Biochemist: What is the starting design, and how does it sit on its target, a phage protein from Listeriaceae?

Target: MGFTVNIGEKAYEVKANFRMVQDVENNLSTIKDGVNNLDGARILYMSIQNESINALVNIIQYGINRNVRPGVNEIEDFLDQKMQSEEDIETMFSLALGCLEESGFFKQARTQLIQQLEAEKNTQEMAEEFKKRGAKGLETISKLSKPAVDTTLISNQ

Starting minibinder: EPLRFIPLKEVREAFIELAEDPDNADEYFPEEGETLKEILADLRFDHRENPGFFSPEEAAALAR

Predicted starting complex, target first:
Amino acid sequence: MGFTVNIGEKAYEVKANFRMVQDVENNLSTIKDGVNNLDGARILYMSIQNESINALVNIIQYGINRNVRPGVNEIEDFLDQKMQSEEDIETMFSLALGCLEESGFFKQARTQLIQQLEAEKNTQEMAEEFKKRGAKGLETISKLSKPAVDTTLISNQ
Amino acid sequence: EPLRFIPLKEVREAFIELAEDPDNADEYFPEEGETLKEILADLRFDHRENPGFFSPEEAAALAR
């Protein structure tokens, strides 16, 4: 499904699709002895749950088709405008989290993270909070993901 | 709609197999936002820049 952002008077679709996950694993994963650990999806999911601004930049950057992707500075300028309103930036975090939550590519990373948090007494409340935020994110993206032209039946999926 | 784990390796292999037929090169994948040709170009670029990212089986598939 995904969501739309307007950057520099252009509308871009942000999707957590196969290509996005390829970019995430290539660029955000840790590297040990020249070997990619393929933990980028887990890192990004944890980071967006902790409301990292860099996670927002990464989701928008890699979620936009590589062929039309705006520059990182343009994405950062867009987010600077959203940071003028606490409600707007919180909506952006919820939307971005919802984007990852609806994607099958992030399910394993999410499941492993939640199971890890549930296994420790001190982090069980965080696990419940992450589940709650994820459910809200799915609701947010469902409500706000309409295309710029709202004349088709494609939103009925 | 239920969320399922989608194995990255299996999706890569499926795109590579589809690309063996040149009639598929311009097929557009709305969920990806790219044609099959563009998806394969991205996979080959990723393999060149990050060799440790792909398994030996995936690398062999990209070389075919």

Structural biologist: Every structure here is a computed model, and every binding outcome a prediction drawn from it. The binder's L8, V11, R12 and F15 in helix 1, with L43 in helix 2, gather around the target's F18. Binder I6 lies against target G104 and F105, and a binder loop, P30 to E34, follows target K15, N17, R19 and N65. Further along, binder D42 and D46 form salt bridges with target R66.

Biochemist: What does the first step, E32P, do?

Structural biologist: It makes a much poorer predicted binder. In the binder's loop, E32 rests against target N17 and F18 and hydrogen-bonds to the backbone of F18 and R19. Proline has no carboxylate to accept those bonds and also constrains the loop, which may be why no reliable pose emerges.

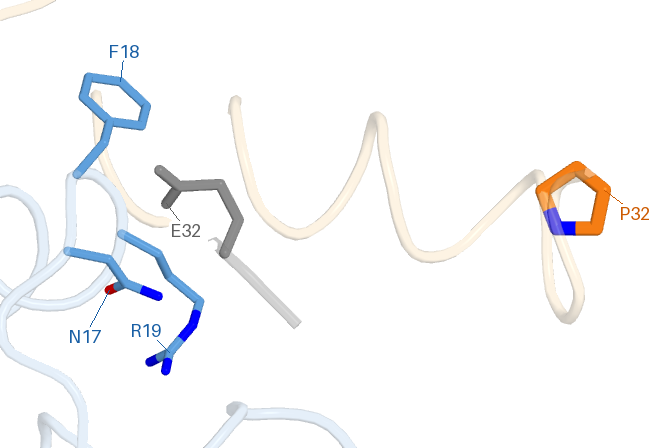
E32P overlaid on the earlier pose near target N17, F18 and R19, with the old side chain gray, the new orange and target residues blue. Throughout, dashed lines are the polar contacts of just the one model drawn; the text counts only contacts that most of the models share.

Biochemist: And F45L, in helix 2?

Structural biologist: Predicted binding is far poorer, and the binder's placement becomes uncertain. F45 only grazes target R66, so its contacts don't explain the loss.

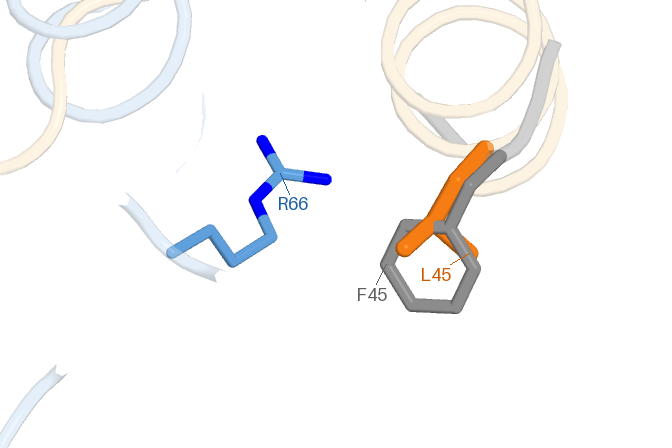
F45L overlaid on the earlier pose, beside target R66.

Biochemist: How do R12E and E32F fare together?

Structural biologist: The pair gives a much poorer predicted binder. Binder R12 lies against target F18 and hydrogen-bonds to Q22. Glutamate shortens that side chain and reverses its charge, while phenylalanine at 32 cannot bond to the target's backbone. Either could account for the lack of a dependable pose.

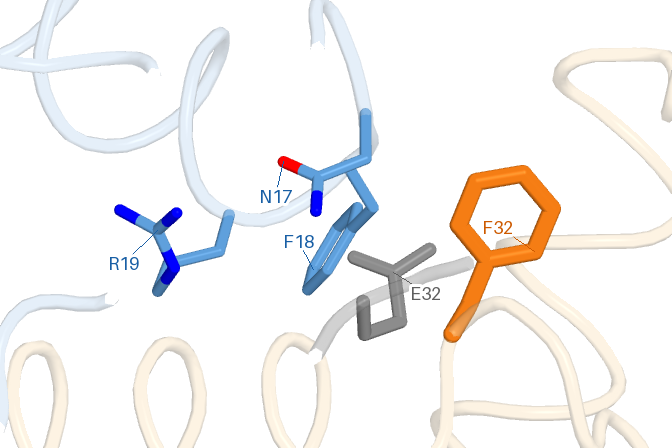
E32F overlaid on the earlier pose, with target N17, F18 and R19.

Biochemist: What about G52V?

Structural biologist: That is also a far poorer predicted binder, with no settled pose. The binder's G52 just brushes target N36. Its loop may need a backbone shape that glycine allows and branched valine resists, but the contacts don't establish that.

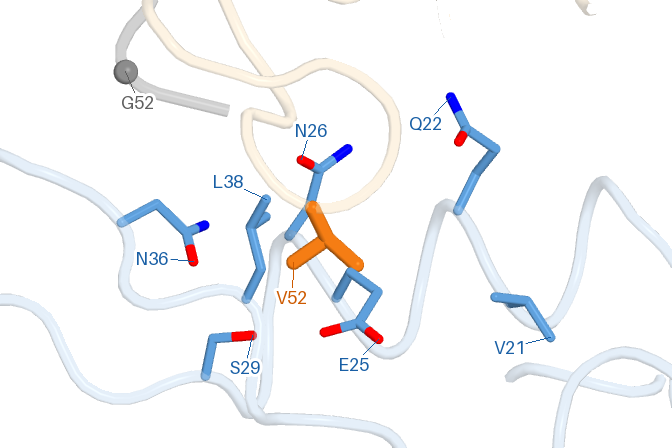
G52V overlaid on the earlier pose, near target N26, N36 and L38.

Biochemist: The next step combines E32Y and D42H.

Structural biologist: The predicted binder is much poorer and cannot be placed reliably. Besides changing E32, this removes the charge that pairs D42, in helix 2, with target R66. Mostly neutral histidine is an unlikely replacement in a salt bridge with arginine, though its effect can't be separated from the tyrosine's.

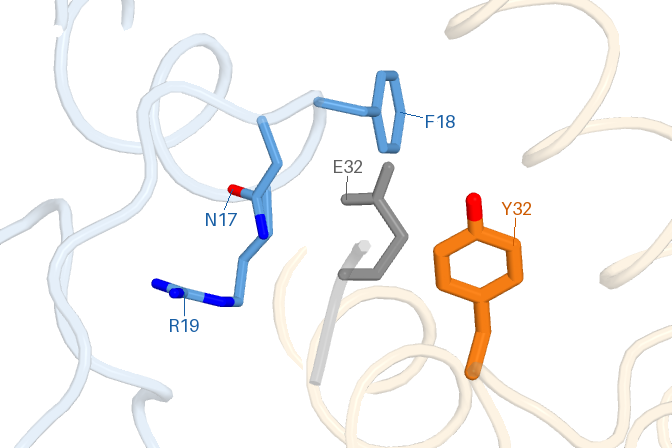
E32Y overlaid on the earlier pose, by target N17, F18 and R19.

Biochemist: Does N50L change anything?

Structural biologist: It yields a far poorer predicted binder. This loop asparagine hardly meets target N26, so the contacts leave it unclear why leucine makes the pose uncertain.

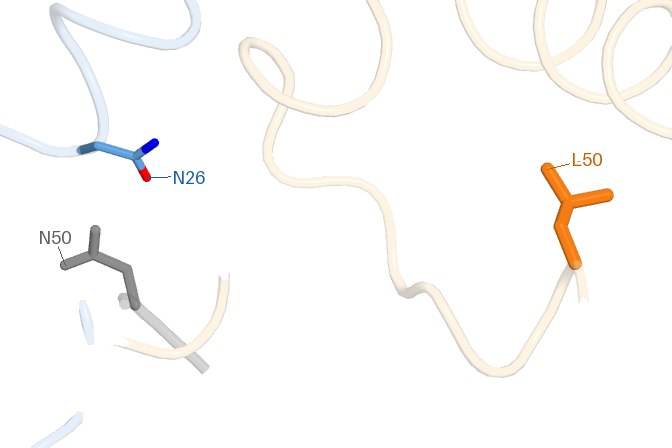
N50L overlaid on the earlier pose, next to target N26.

Biochemist: And P30F?

Structural biologist: Again the predicted binder is much poorer, without a convincing pose. Binder P30 hydrogen-bonds to target K15 through its own backbone, as phenylalanine could in principle. Proline's rigidity may instead matter for shaping the loop that carries E32.

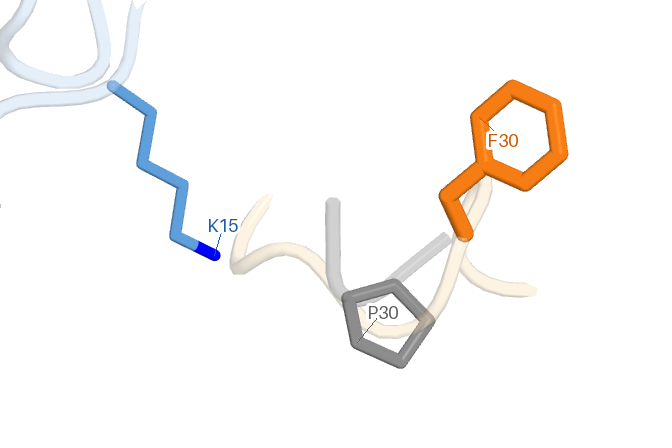
P30F overlaid on the earlier pose, beside target K15.

Biochemist: What comes of F15S with E34M?

Structural biologist: A far poorer predicted binder. The binder's F15 sits against target F18, and its E34 lies along N65 and forms a salt bridge with R19. Serine gives up the aromatic surface and methionine the charge. No trustworthy pose remains, and either substitution could be responsible.

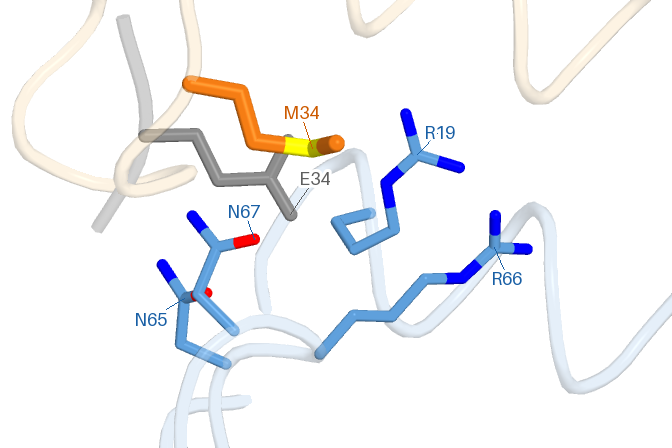
E34M with target R19, N65, R66 and N67.

Biochemist: How about L8V with F53L?

Structural biologist: These make a much poorer predicted binder, whose position is unresolved. Binder L8 nestles among target F18, V21, Q22 and F105, while F53, in a loop, covers Q22, E25, N26 and L38. Both replacements are smaller and might leave gaps, but neither is tested alone.

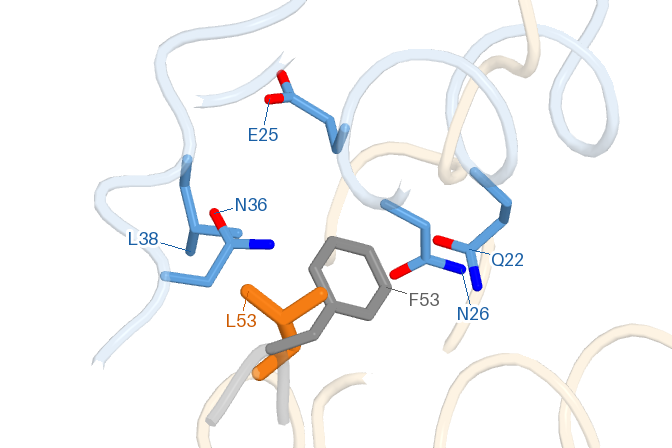
F53L overlaid on the earlier pose, among target Q22, E25, N26, N36 and L38.

Biochemist: And L3E with F53N?

Structural biologist: This is a better predicted binder, and it becomes the incumbent. Binder L3 touches target E102 and makes a backbone hydrogen bond to K107, whereas E3 keeps no steady contact. N53 trades the ring's packing for hydrogen bonds to target N26 and N36, and rests against N36. An amide both donates and accepts hydrogen bonds, so it plausibly suits those asparagines, although the gain belongs to the two substitutions jointly.

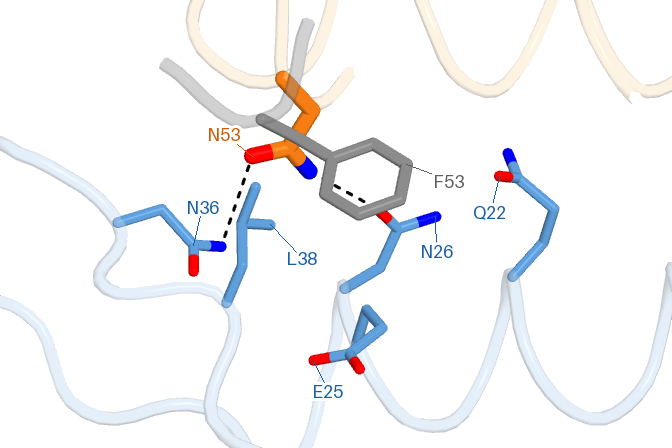
F53N with target Q22, E25, N26, N36 and L38.

Biochemist: On that incumbent, what do E32L and E34L do?

Structural biologist: They leave a far poorer predicted binder with no dependable pose. In the incumbent, E32 still bonds to the backbone of target F18 and R19, and E34 hydrogen-bonds to N65. Leucines can make none of those side-chain bonds, though the pairing hides how much each matters.

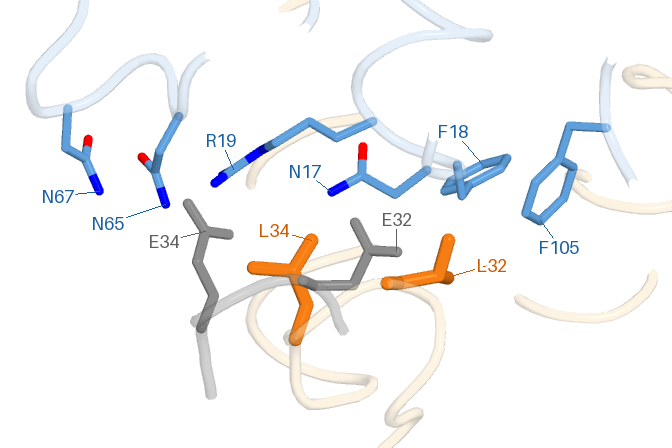
E32L and E34L with target N17, F18, R19 and N65.

Biochemist: What happens with L8F?

Structural biologist: It produces a much better predicted binder, the new incumbent, which keeps E3 and N53. F8 retains leucine's contacts with target F18, V21, Q22 and F105 and also reaches E25. The larger ring probably fills this largely hydrophobic patch more completely, beside the target's own aromatic rings. Elsewhere, binder K9 now meets target L38, I39 meets F18 and D46 leans on N26, while P30 loses its backbone bond to K15.

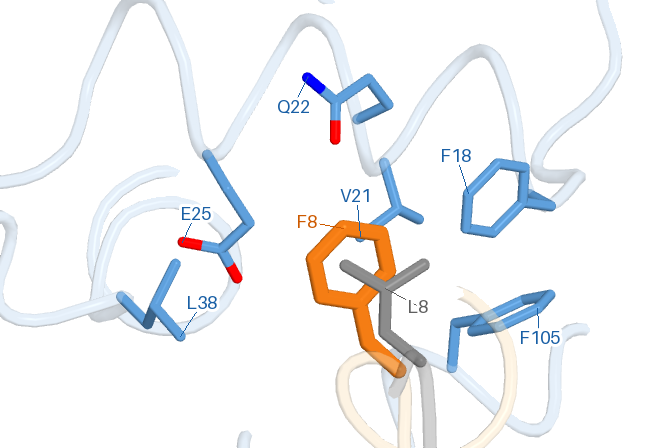
L8F among target F18, V21, Q22, E25, L38 and F105.

Biochemist: Then F8H with E32K?

Structural biologist: Against the incumbent, that is a far poorer predicted binder, and it has no clear pose. Histidine puts a smaller, polar ring against target F18 and F105. Lysine puts a positive charge where glutamate accepts bonds from the target's backbone. Both look unfavorable, so the loss can't be assigned to one.

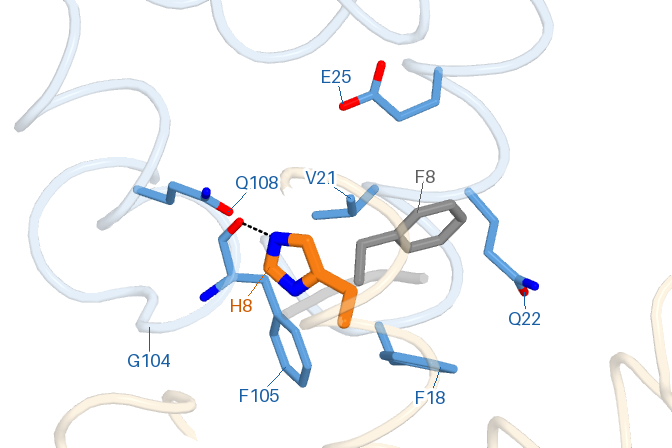
F8H with target F18, V21, Q22, E25 and F105.

Biochemist: How does F5L with D46N compare?

Structural biologist: It is a much poorer predicted binder. L5 touches target K107 and Q108, just as F5 does. In helix 2, D46 hydrogen-bonds to target Q22 and pairs with R66, despite the like charge of D23 nearby. N46 bonds to D23 and, through its backbone, to N26, and lies against Q22 and N26, but the salt bridge is gone.

Binder F45, N50 and N53 gain contacts around target R66 and N26, while I39 leaves F18 and G52 loses a backbone bond with N36. Those losses may outweigh the relief from repulsion, though the smaller side chain at 5 could also contribute.

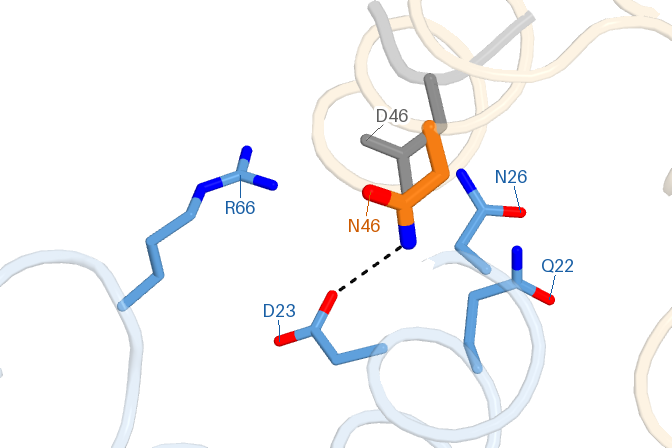
D46N with target Q22, D23, N26 and R66.

Biochemist: What about P2L with P30Q?

Structural biologist: The result is a far poorer predicted binder that can't be positioned with confidence. Binder P2 lies against target K107, and P30 now only skims K15. Both substitutions loosen the backbone. Since P30F also fares poorly, the loop may depend on that proline, but P2L's share is unknown.

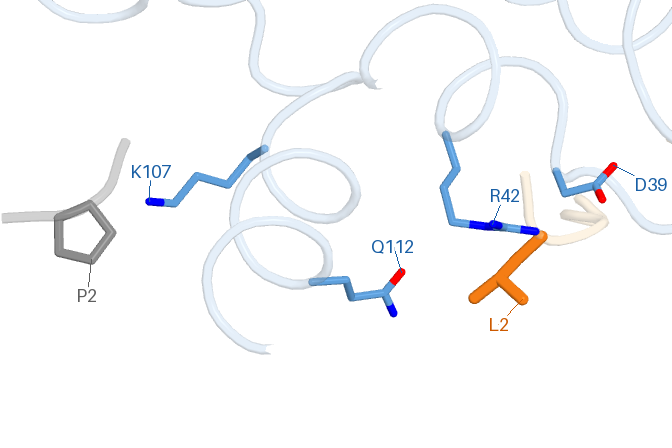
P2L overlaid on the earlier pose, near target D39, R42, K107 and Q112.

Biochemist: And E32L by itself?

Structural biologist: Alone, it gives a much poorer predicted binder, again without a reliable pose. Leucine offers nonpolar bulk toward target N17 and F18 but cannot bond to the backbone of F18 and R19. Every variant replacing E32 fares poorly, which suggests the carboxylate is what counts.

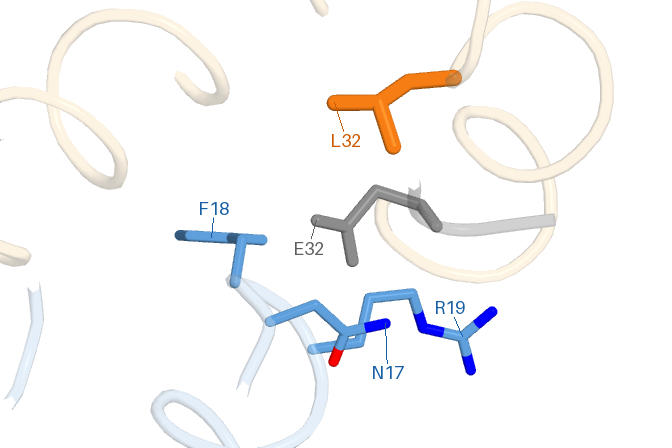
E32L overlaid on the earlier pose, with target N17, F18 and R19.

Biochemist: Which design comes out best overall?

Structural biologist: The one carrying L3E, L8F and F53N. It is a far better predicted binder than the start, with a confidently modeled interface.

Final minibinder: EPERFIPFKEVREAFIELAEDPDNADEYFPEEGETLKEILADLRFDHRENPGNFSPEEAAALAR

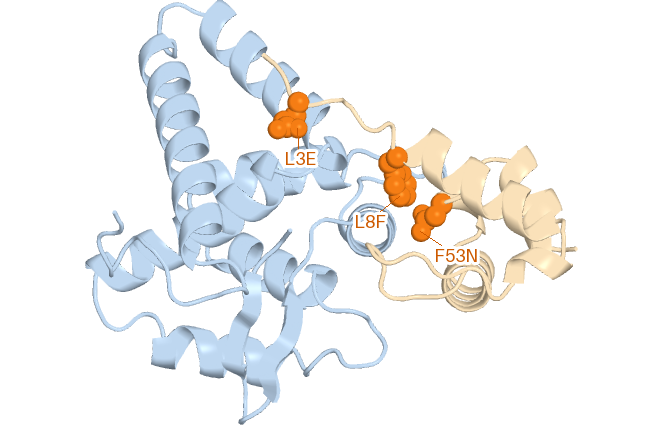
The whole final complex, with the target pale blue, the binder pale orange and side chains that differ from the start as orange spheres.

Biochemist: So what does this target want from a binder?

Structural biologist: The predictions favor hydrophobic cover over its F18 and F105, with phenylalanine at binder position 8, supported by I6, V11, F15, I39 and L43. Around that, they favor specific polar partners, most clearly binder E32 for the backbone of target F18 and R19. The best design also offers R12 to target Q22, E34 to N65, D42 and D46 to R66, and N53 to N26 and N36, though these positions change only in paired substitutions.

The predictions argue against replacing E32, and more tentatively against neutralizing the acids facing target R66 or putting a smaller or polar side chain at position 8. They also favor keeping binder P30, F45, N50 and G52, where a single substitution is costly even though the original side chain makes little contact with the target.